# Substitutions in an antibody Fv modelled against a RelE/ParE toxin

The target is a type II toxin-antitoxin system RelE/ParE family toxin from Bacillota.

Target sequence: MNYKVVQTETADAQIRKIILYVAENFGREVALEKLEELERNLLDLGKYPQKCVELRYLVLKRQGYKVLVLEKNLVFYKINEEKQEAIIYAVVDHRPDYLNIIRGL

Starting Fv, with the heavy and light chains each numbered sequentially: VH: EVQLQQSGVELVRAGSSVKMSCKASGYTFTSYEINWVKQRPGQGLEWIGYNDIFNGDTAYNEKFKGKTTLTVDKSSSTAYMQLRSLTSEDSAVYFCARDLGILSARTMEYWGQGTTLTVSS VL: DIQMTQIPSSLSASLGDRVSISCRASQDIDYKLNWYQQKPDGTIKLLIYFFFLLQSGVPSRFSGSGSGTDYSLTISNLEQEDIATYFCQQSSRYTSTFGGGTKLEIK

Predicted starting complex, target first:
Amino acid sequence: MNYKVVQTETADAQIRKIILYVAENFGREVALEKLEELERNLLDLGKYPQKCVELRYLVLKRQGYKVLVLEKNLVFYKINEEKQEAIIYAVVDHRPDYLNIIRGL
Amino acid sequence: EVQLQQSGVELVRAGSSVKMSCKASGYTFTSYEINWVKQRPGQGLEWIGYNDIFNGDTAYNEKFKGKTTLTVDKSSSTAYMQLRSLTSEDSAVYFCARDLGILSARTMEYWGQGTTLTVSS
Amino acid sequence: DIQMTQIPSSLSASLGDRVSISCRASQDIDYKLNWYQQKPDGTIKLLIYFFFLLQSGVPSRFSGSGSGTDYSLTISNLEQEDIATYFCQQSSRYTSTFGGGTKLEIK
């Protein structure tokens, strides 16, 4: 089952900030590697949209949010079954208080 | 490895229609989008539109709405562009191009060789 | 529509020179800018995307910079193979616009 992966404007901006941060602190080559890593993981998410860790916060889980856990990032998404899309709502660093970030969506 | 092979030279009469093809290979066709670009002789590049291969969505540059229809055949991994009501202004090279990836929409990493269209009176 | 103004329209330089090509957007494009090279035989290749990331196989003498509405492509140590026309492009999810192009010649 293949799902089209799409991003919200918020998620696109967060990805750009991550890439710019990596470039500024670790160089252009590392930033390219990071972008390729995100690309691969998002394409894989389109192939396996249900292979993810469900959120422990019940309010977000009941709204249909799913999380893909990467080495240094969390990817919050929803599935649109009608369009066969995986919609990326946020891409954030691992941190203890990501709930406030998601609420701003 | 990724290749976009476009149909050959087209010589057509004004007022008619033409349908040109772009056959993709070397990747999962439905995972990427195909853009189309026009270049008149000695001129710059004009983005025509794109086709989302997976769900069939299209978007067009306003200048080309009504002139152009973008379609796909998933079974043959081929994208098509039809131009209608041809005039001499449509004489150009037309490129198809695949995007770099889902994070880089409209960034055209792979380009076809171009189809040259000549519209005669 | 976002308009892209590219200057200069043509440029003549010597081998080994350093040149810069400017690209201005009619509104803030938040780093969504690409650069393309079209060789004299008509073939087109992506050079730079996300304003500064080099595509695989592109020599490091090419670099991109900018922010907001103003972006530039810099080519250092010009080589004969750099004879081409260069295009900037703004890219968004649903639309795209190219600059008018810069024809580079080596004297």
């Amino acid at each position: 089952m293949n799902y089209k992966v799409v991003q919200t404007e918020t998620a696109d901006a967060q990805i750009r900030k991550i890439i710019l941060y990596v470039a500024e602190n670790f160089g252009r080559e590392v930033a390219l590697e990071k972008l390729e890593e995100l690309e691969r993981n998002l394409l894989d998410l389109g192939k396996y949209p249900q292979k993810c860790v469900e959120l422990r916060y019940l309010v977000l889980k009941r709204q249909g949010y799913k999380v893909l856990v990467l080495e240094k990032n969390l990817v919050f998404y929803k599935i649109n079954e009608e369009k066969q899309e995986a919609i990326i709502y946020a891409v954030v660093d691992h941190r203890p208080d990501y709930l406030n970030i998601i609420r701003g969506l | 490895e990724v290749q976009l092979q476009q149909s050959g030279v087209e010589l057509v009469r004004a007022g008619s229609s033409v349908k040109m093809s772009c056959k993709a290979s070397g990747y999962t066709f439905t995972s990427y989008e195909i853009n189309w670009v026009k270049q008149r002789p000695g001129q710059g590049l004009e983005w025509i539109g794109y086709n989302d291969i997976f769900n069939g969505d299209t978007a067009y540059n306003e200048k080309f709405k009504g002139k152009t229809t973008l379609t796909v055949d998933k079974s043959s991994s081929t994208a098509y562009m039809q131009l209608r009501s041809l005039t001499s202004e449509d004489s150009a090279v037309y490129f198809c191009a695949r995007d770099l990836g889902i994070l880089s929409a409209r960034t055209m990493e792979y380009w076809g060789q171009g189809t040259t269209l000549t519209v005669s009176s | 529509d976002i308009q892209m103004t590219q200057i200069p329209s043509s440029l003549s330089a010597s081998l080994g020179d350093r040149v810069s090509i400017s690209c201005r957007a009619s509104q803030d494009i938040d780093y969504k800018l690409n650069w393309y090279q079209q060789k004299p035989d008509g073939t087109i290749k992506l050079l730079i995307y996300f304003f500064f990331l080099l595509q695989s196989g592109v020599p490091s003498r090419f670099s991109g910079s900018g922010s907001g509405t103003d972006y530039s492509l810099t080519i250092s140590n010009l080589e004969q193979e750099d004879i081409a026309t260069y295009f900037c492009q703004q890219s968004s999810r649903y639309t795209s616009t190219f600059g008018g192009g810069t024809k580079l010649e080596i004297k």

All structures and binding effects described here are computed predictions, not experimental measurements.

## Candidate 1

The first candidate combines heavy Glu33→Ser/Ile102→Gly with light Phe52→Tyr. Heavy Glu33 forms a salt bridge with target Lys4, while heavy Ile102, in CDR-H3, lies against target Val5, Glu39, Leu42 and Leu43. Light Phe52 meets target Leu20, Ala23 and Arg28.

Predicted binding is greatly reduced, and no reliable complex emerges. Losing both a charge pair and a hydrophobic side chain is a plausible cause. The starting design remains the incumbent, the best design so far.

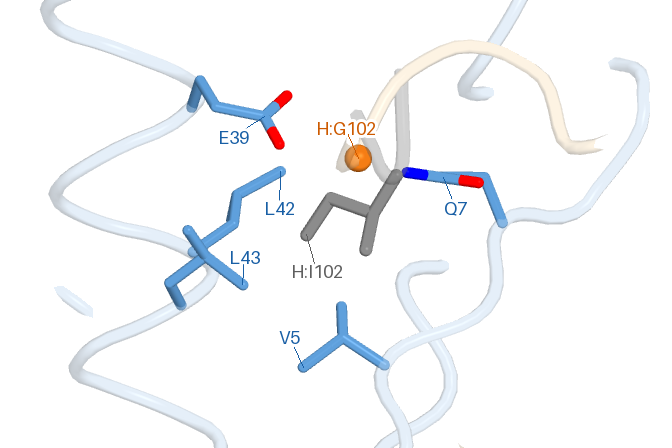
Heavy Ile102→Gly, overlaid on the earlier pose, with the old side chain gray, the new residue orange, and target Val5, Gln7, Glu39, Leu42 and Leu43 blue. Only one of the repeated predictions is pictured each time, with dashes for its possible hydrogen bonds; only those that persist from model to model count as bonds in the text.

## Candidate 2

In heavy Glu33→His/Asp99→Asn/Gly101→Asn, Glu33 is the partner of target Lys4, Asp99 has no consistent target contact, and Gly101 grazes target Glu39.

The candidate ranks far lower, and its placement is uncertain. Histidine probably cannot replace the attraction between glutamate and lysine, and the other substitutions may disturb CDR-H3.

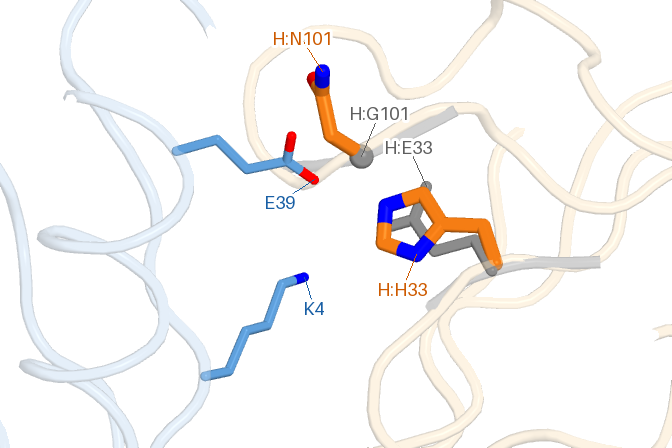
Heavy Gly101→Asn/Glu33→His with target Lys4 and Glu39.

## Candidate 3

Heavy Ile102→Ser accompanies light Tyr31→Arg/Phe51→Trp. The isoleucine covers target Val5, Leu42 and Leu43, and both light-chain rings rest on target Leu20.

This is expected to be a much weaker binder, with no dependable pose. Serine and arginine bring polar groups to greasy surfaces, which could be costly at either site.

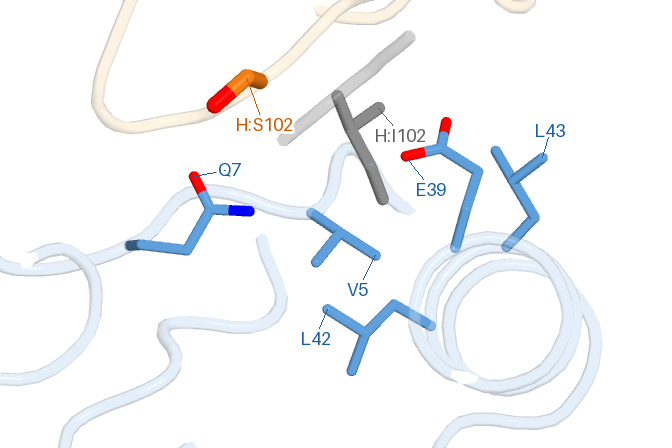
Heavy Ile102→Ser, overlaid on the earlier pose, near target Val5, Glu39, Leu42 and Leu43.

## Candidate 4

Here heavy Phe54→Leu/Leu103→Tyr joins light Leu53→Val. Heavy Phe54 lies along target Asn2, Tyr3 and Lys4. Heavy Leu103 nestles among target Gln7, Ile15, Leu35, Leu38, Glu39 and Leu42, while light Leu53 only brushes the helical surface around target Leu32.

The combination is predicted to be very harmful and gives no credible pose. Tyrosine may be too large for the enclosed leucine site, although this candidate cannot separate the effects.

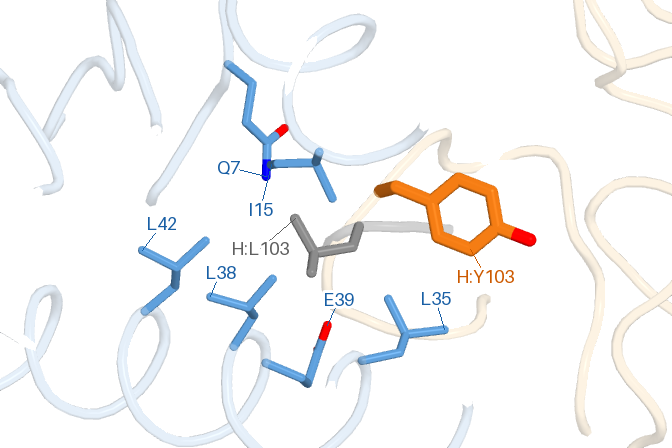
Heavy Leu103→Tyr, overlaid on the earlier pose, among target Ile15, Leu35, Leu38 and Leu42.

## Candidate 5

Heavy Phe54→Leu/Leu103→Trp is paired with light Tyr31→Gly. The original residues contact, respectively, the target's N-terminal segment, the hydrophobic cluster around target Leu38, and target Leu20.

These substitutions are expected to reduce affinity sharply, and the binding mode is unresolved. Tryptophan could crowd the cluster, while glycine leaves no side chain to cover target Leu20.

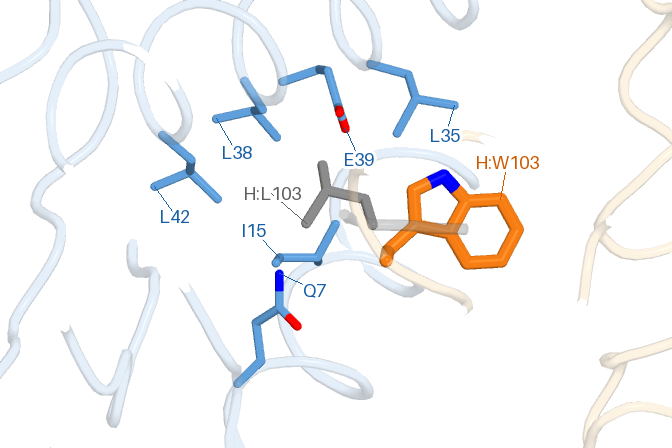
Heavy Leu103→Trp, overlaid on the earlier pose, among target Ile15, Leu35, Leu38 and Leu42.

## Candidate 6

The substitutions are heavy Asn55→Phe/Leu103→Ile and light Phe52→Tyr. Heavy Asn55 sits at the fringe of target Glu85, heavy Leu103 occupies the hydrophobic cluster, and light Phe52 reaches target Leu20, Ala23 and Arg28.

The candidate ranks far below the incumbent and lacks a trustworthy pose. Isoleucine matches leucine in size but branches nearer the backbone, so it may fit differently. Phenylalanine beside the target carboxylate is another suspect.

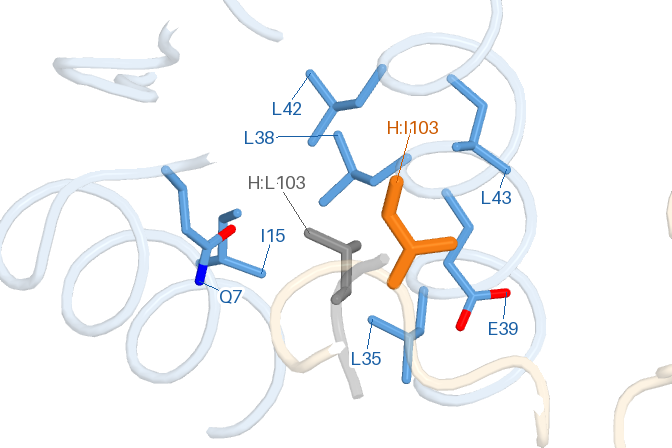
Heavy Leu103→Ile with target Ile15, Leu35, Leu38, Glu39 and Leu42.

## Candidate 7

Heavy Ile102→Gln comes with light Tyr31→Met. The isoleucine packs against target Val5, Glu39, Leu42 and Leu43, and the tyrosine against target Leu20.

Predicted binding is much reduced, with no settled orientation. A polar amide probably suits the isoleucine's site poorly, and flexible methionine may be an inadequate stand-in for a ring.

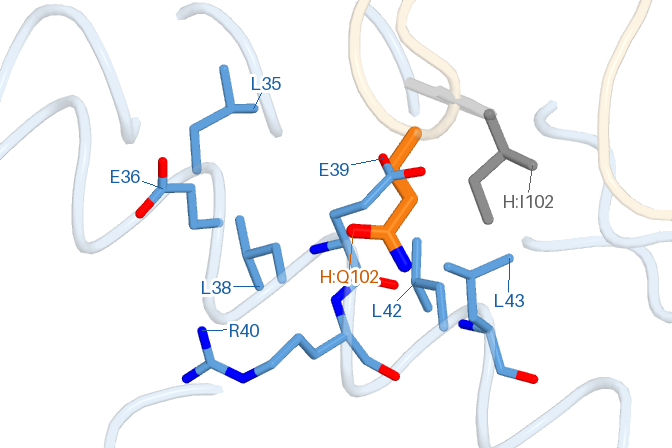
Heavy Ile102→Gln, overlaid on the earlier pose, near target Glu39, Leu42 and Leu43.

## Candidate 8

Heavy Leu103→Tyr is now made alone. The leucine contacts target Gln7, Ile15, Leu35, Leu38, Glu39 and Leu42, and its backbone hydrogen-bonds to that glutamate.

The substitution is predicted to be severely harmful, leaving no reliable complex, so it could by itself account for candidate 4. Together with the tryptophan and isoleucine candidates, it suggests a site selective for shape as well as hydrophobicity.

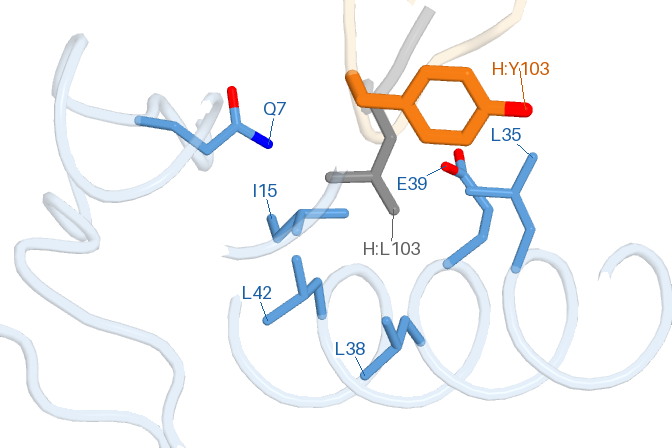
Heavy Leu103→Tyr, overlaid on the earlier pose, with target Gln7, Ile15, Leu35, Leu38, Glu39 and Leu42.

## Candidate 9

Heavy Asn55→Leu replaces a CDR-H2 residue that makes only glancing contact with target Glu85.

A much weaker binder is expected, and the pose becomes uncertain. So slight a contact does not explain the loss. Asparagine may support the loop's conformation or keep the surroundings of the carboxylate polar; either idea also fits the phenylalanine in candidate 6.

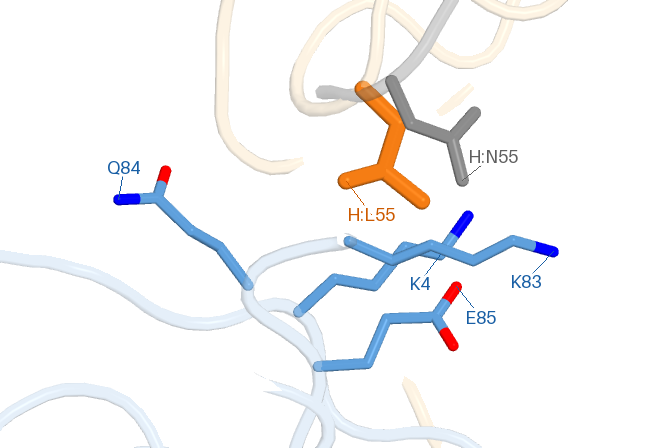
Heavy Asn55→Leu beside target Lys4, Lys83, Gln84 and Glu85.

## Candidate 10

Heavy Gly101→Glu/Ile102→Ser is combined with light Arg93→Gly. Heavy Gly101 skims target Glu39, heavy Ile102 covers the patch around target Leu42, and light Arg93 lies near the like-charged target Lys4.

The candidate ranks far lower and cannot be placed with confidence. Any relief from removing the arginine may be outweighed by lost packing and a new negative charge near target Glu39.

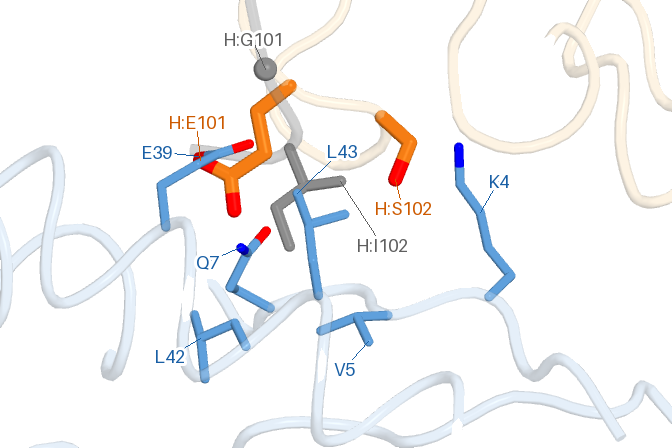
Heavy Ile102→Ser/Gly101→Glu, overlaid on the earlier pose, near target Val5, Glu39, Leu42 and Leu43.

## Candidate 11

Light Lys32→Gln/Arg93→Leu changes two basic residues. Light Lys32 presses against target Arg16, and light Arg93 is close to target Lys4, so each faces another positive charge.

Predicted binding is improved, and this candidate becomes the incumbent. Light Gln32 keeps the packing against target Arg16 and adds a hydrogen bond, while light Leu93 makes no persistent contact. CDR-H3 also adjusts: heavy Gly101 gains a backbone hydrogen bond to target Gln7, and heavy Ile102 trades target Val5 and its bond to Glu39 for Ile15 and Leu35. Reduced repulsion is the likely benefit, though the credit cannot be divided between the substitutions.

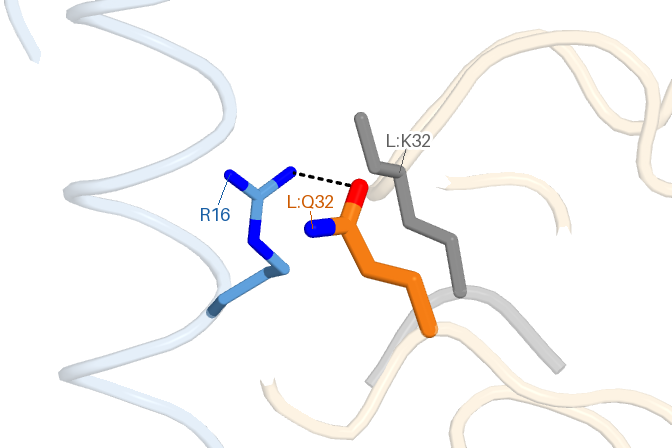
Light Lys32→Gln beside target Arg16.

## Candidate 12

Light Phe50→Ser alters a CDR-L2 ring that spans target Arg16, Ile19 and Leu20 in the incumbent.

This is expected to reduce affinity greatly, and no convincing pose remains. Serine is probably too small and polar to cover that face of the helix.

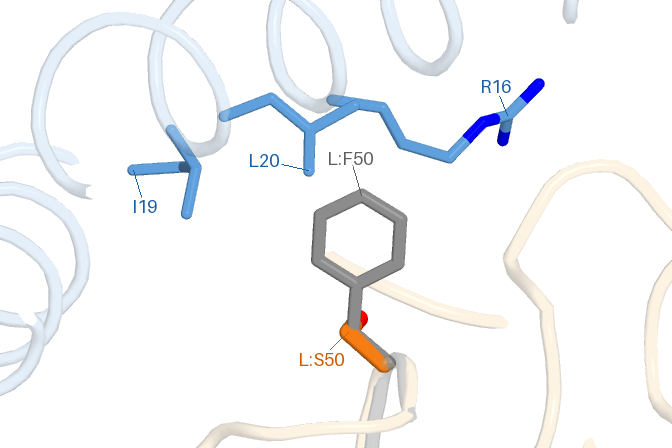
Light Phe50→Ser, overlaid on the earlier pose, with target Arg16, Ile19 and Leu20.

## Candidate 13

Heavy Gly101→Glu is tested singly. The glycine's backbone now hydrogen-bonds to target Gln7.

The candidate falls far below the incumbent in rank, with an undetermined binding mode. Glutamate may repel target Glu39. Since the neutral asparagine in candidate 2 also accompanied a large predicted loss, the loop may simply need glycine's small size or flexibility.

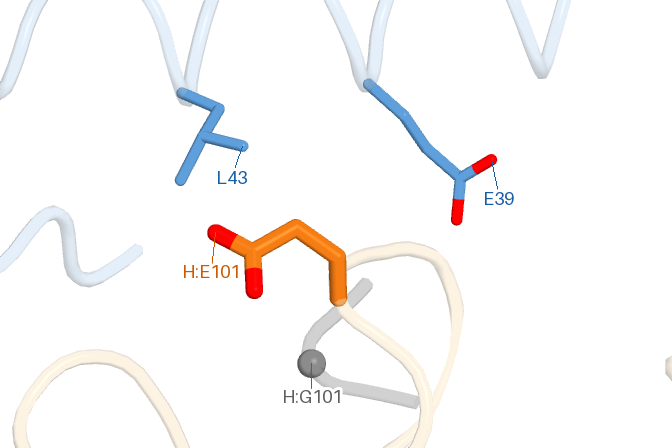
Heavy Gly101→Glu, overlaid on the earlier pose, near target Glu39 and Leu43.

## Candidate 14

Light Gln32→Asn shortens by one methylene the side chain that packs against and hydrogen-bonds to target Arg16.

Predicted binding is sharply reduced. Asparagine scarcely reaches the arginine, and the neighboring CDR-H3 contacts rearrange, with heavy Ile102 returning to target Val5 and Glu39. Removing the original positive charge thus seems insufficient: the amide apparently also needs glutamine's reach.

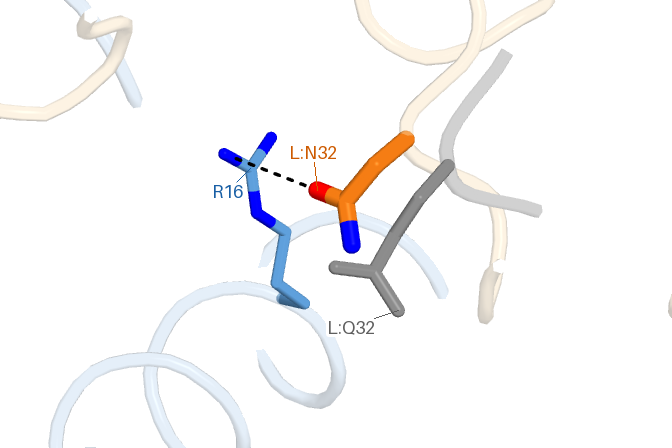
Light Gln32→Asn beside target Arg16.

## Candidate 15

Heavy Phe54→His exchanges one ring for another in CDR-H2. In the incumbent, the phenylalanine rests on target Lys4 and Gln84.

The substitution is expected to enhance affinity and is carried forward in a new incumbent. Histidine retains both contacts, extends to target Glu85 and hydrogen-bonds to the backbone of target Lys83, although light Leu54 loses contact with target Arg28. This polar region probably favors a flat ring that can also hydrogen-bond. Leucine, tried only in combinations, offers neither feature.

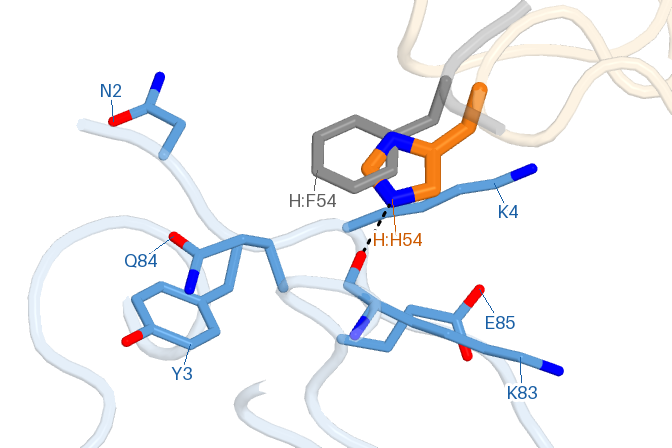
Heavy Phe54→His with target Lys4, Lys83, Gln84 and Glu85.

## Candidate 16

Light Phe50→Val/Leu53→Ile/Leu54→Ile puts β-branched residues into CDR-L2. Light Phe50 covers target Arg16, Ile19 and Leu20, light Leu53 contacts target Leu32, and light Leu54 just grazes that leucine.

The candidate is expected to be a far weaker binder. Light Val50 reaches only target Arg16, light Ile53 shifts to target Leu35, and light Ile54 has no steady partner. A salt bridge gained between light Asp30 and target Arg16 does not compensate. As with serine at position 50, uncovering target Ile19 and Leu20 may contribute.

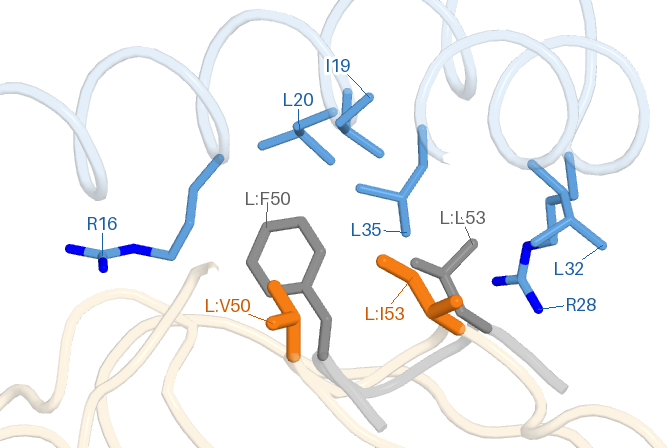
Light Leu53→Ile/Phe50→Val with target Arg16, Ile19, Leu20, Leu32 and Leu35.

## Candidate 17

Heavy Ser104→Thr/Ala105→Pro is joined by light Gln55→Ala. Heavy Ser104 lightly touches target Asp12 and Arg16, and the other two residues have no regular target contact.

The candidate ranks higher and replaces the incumbent. Heavy Thr104 only brushes target Leu35, heavy Pro105 only brushes target Gln7, and light Ala55 still makes no steady contact. Elsewhere, heavy Glu33 regains its salt bridge with target Lys4, and heavy Asn55 hydrogen-bonds to target Glu85, though heavy Asp52 nears that like charge. Heavy Gly101 and Ile102 give up the contacts acquired in candidate 11.

The new side chains' own contacts do not explain the gain. Threonine and proline may stiffen CDR-H3 in a useful conformation, but no substitution here is tested alone.

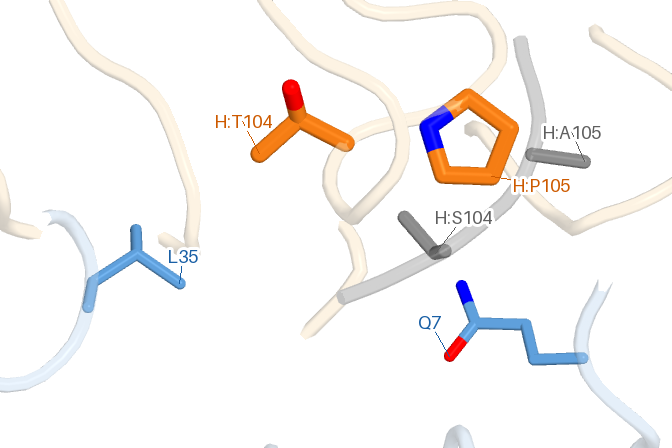
Heavy Ser104→Thr/Ala105→Pro with target Gln7 and Leu35, the old binder overlaid on the new pose.

## Candidate 18

In light Gln32→Tyr/Phe51→Tyr/Phe52→Asp, the glutamine hydrogen-bonds to target Arg16, Phe51 rests on target Leu20, and Phe52 lies against target Ala23 and Arg28.

The set is predicted to be very harmful, yielding no reliable pose, and the incumbent stands. Aspartate could in principle pair with target Arg28, but it sacrifices aromatic packing, and tyrosine may be too bulky for the glutamine's place.

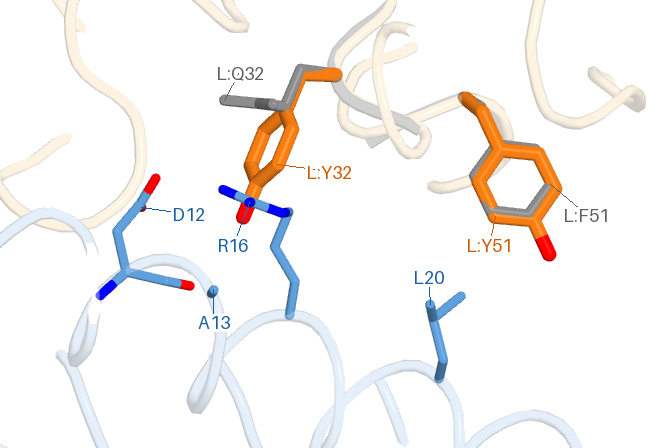
Light Gln32→Tyr/Phe51→Tyr, overlaid on the earlier pose, near target Asp12, Arg16 and Leu20.

## The final design

Candidate 17 is the best overall, ranking far above the start with a confidently modelled interface. It carries heavy Phe54→His/Ser104→Thr/Ala105→Pro and light Lys32→Gln/Gln55→Ala/Arg93→Leu. In the final model, light Leu93 also packs against target Gln7, Glu9 and Asp12.

Final sequence: VH: EVQLQQSGVELVRAGSSVKMSCKASGYTFTSYEINWVKQRPGQGLEWIGYNDIHNGDTAYNEKFKGKTTLTVDKSSSTAYMQLRSLTSEDSAVYFCARDLGILTPRTMEYWGQGTTLTVSS VL: DIQMTQIPSSLSASLGDRVSISCRASQDIDYQLNWYQQKPDGTIKLLIYFFFLLASGVPSRFSGSGSGTDYSLTISNLEQEDIATYFCQQSSLYTSTFGGGTKLEIK

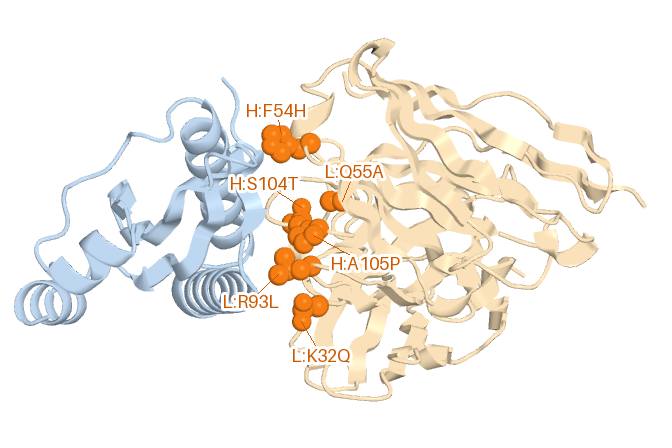
The whole final complex, with the target pale blue, the binder pale orange and side chains that differ from the start as orange spheres.

## What the predictions favor for this target

The predictions favor aliphatic side chains at the center of the interface. Heavy Leu103 fits among target Ile15, Leu35, Leu38 and Leu42, and heavy Ile102 covers target Val5, Leu42 and Leu43. Both hydrogen-bond to target Glu39 through their backbones, and glycine is preferred just before them, at heavy 101.

Along the target helix from Arg16 to Ala23 and on to Arg28, the favored surface is aromatic, supplied by light Tyr31, Phe50, Phe51 and Phe52. Of these, only Phe50 is tested alone. Target Arg16 also suits a long neutral amide, light Gln32, with the carboxylate of light Asp30 nearby.

Around target Lys4 and Lys83 to Glu85, polar partners are preferred: heavy Glu33 and Asp52 for salt bridges to Lys4, and heavy His54 and Asn55 for hydrogen bonds.

The predictions argue against positive charges facing target Lys4 or Arg16, aromatic bulk at heavy 103, glutamate at heavy 101, hydrophobic residues at heavy 55, and shorter side chains at light 32 or 50. Small or polar replacements at heavy 102 also look unfavorable, although that evidence comes entirely from combined substitutions.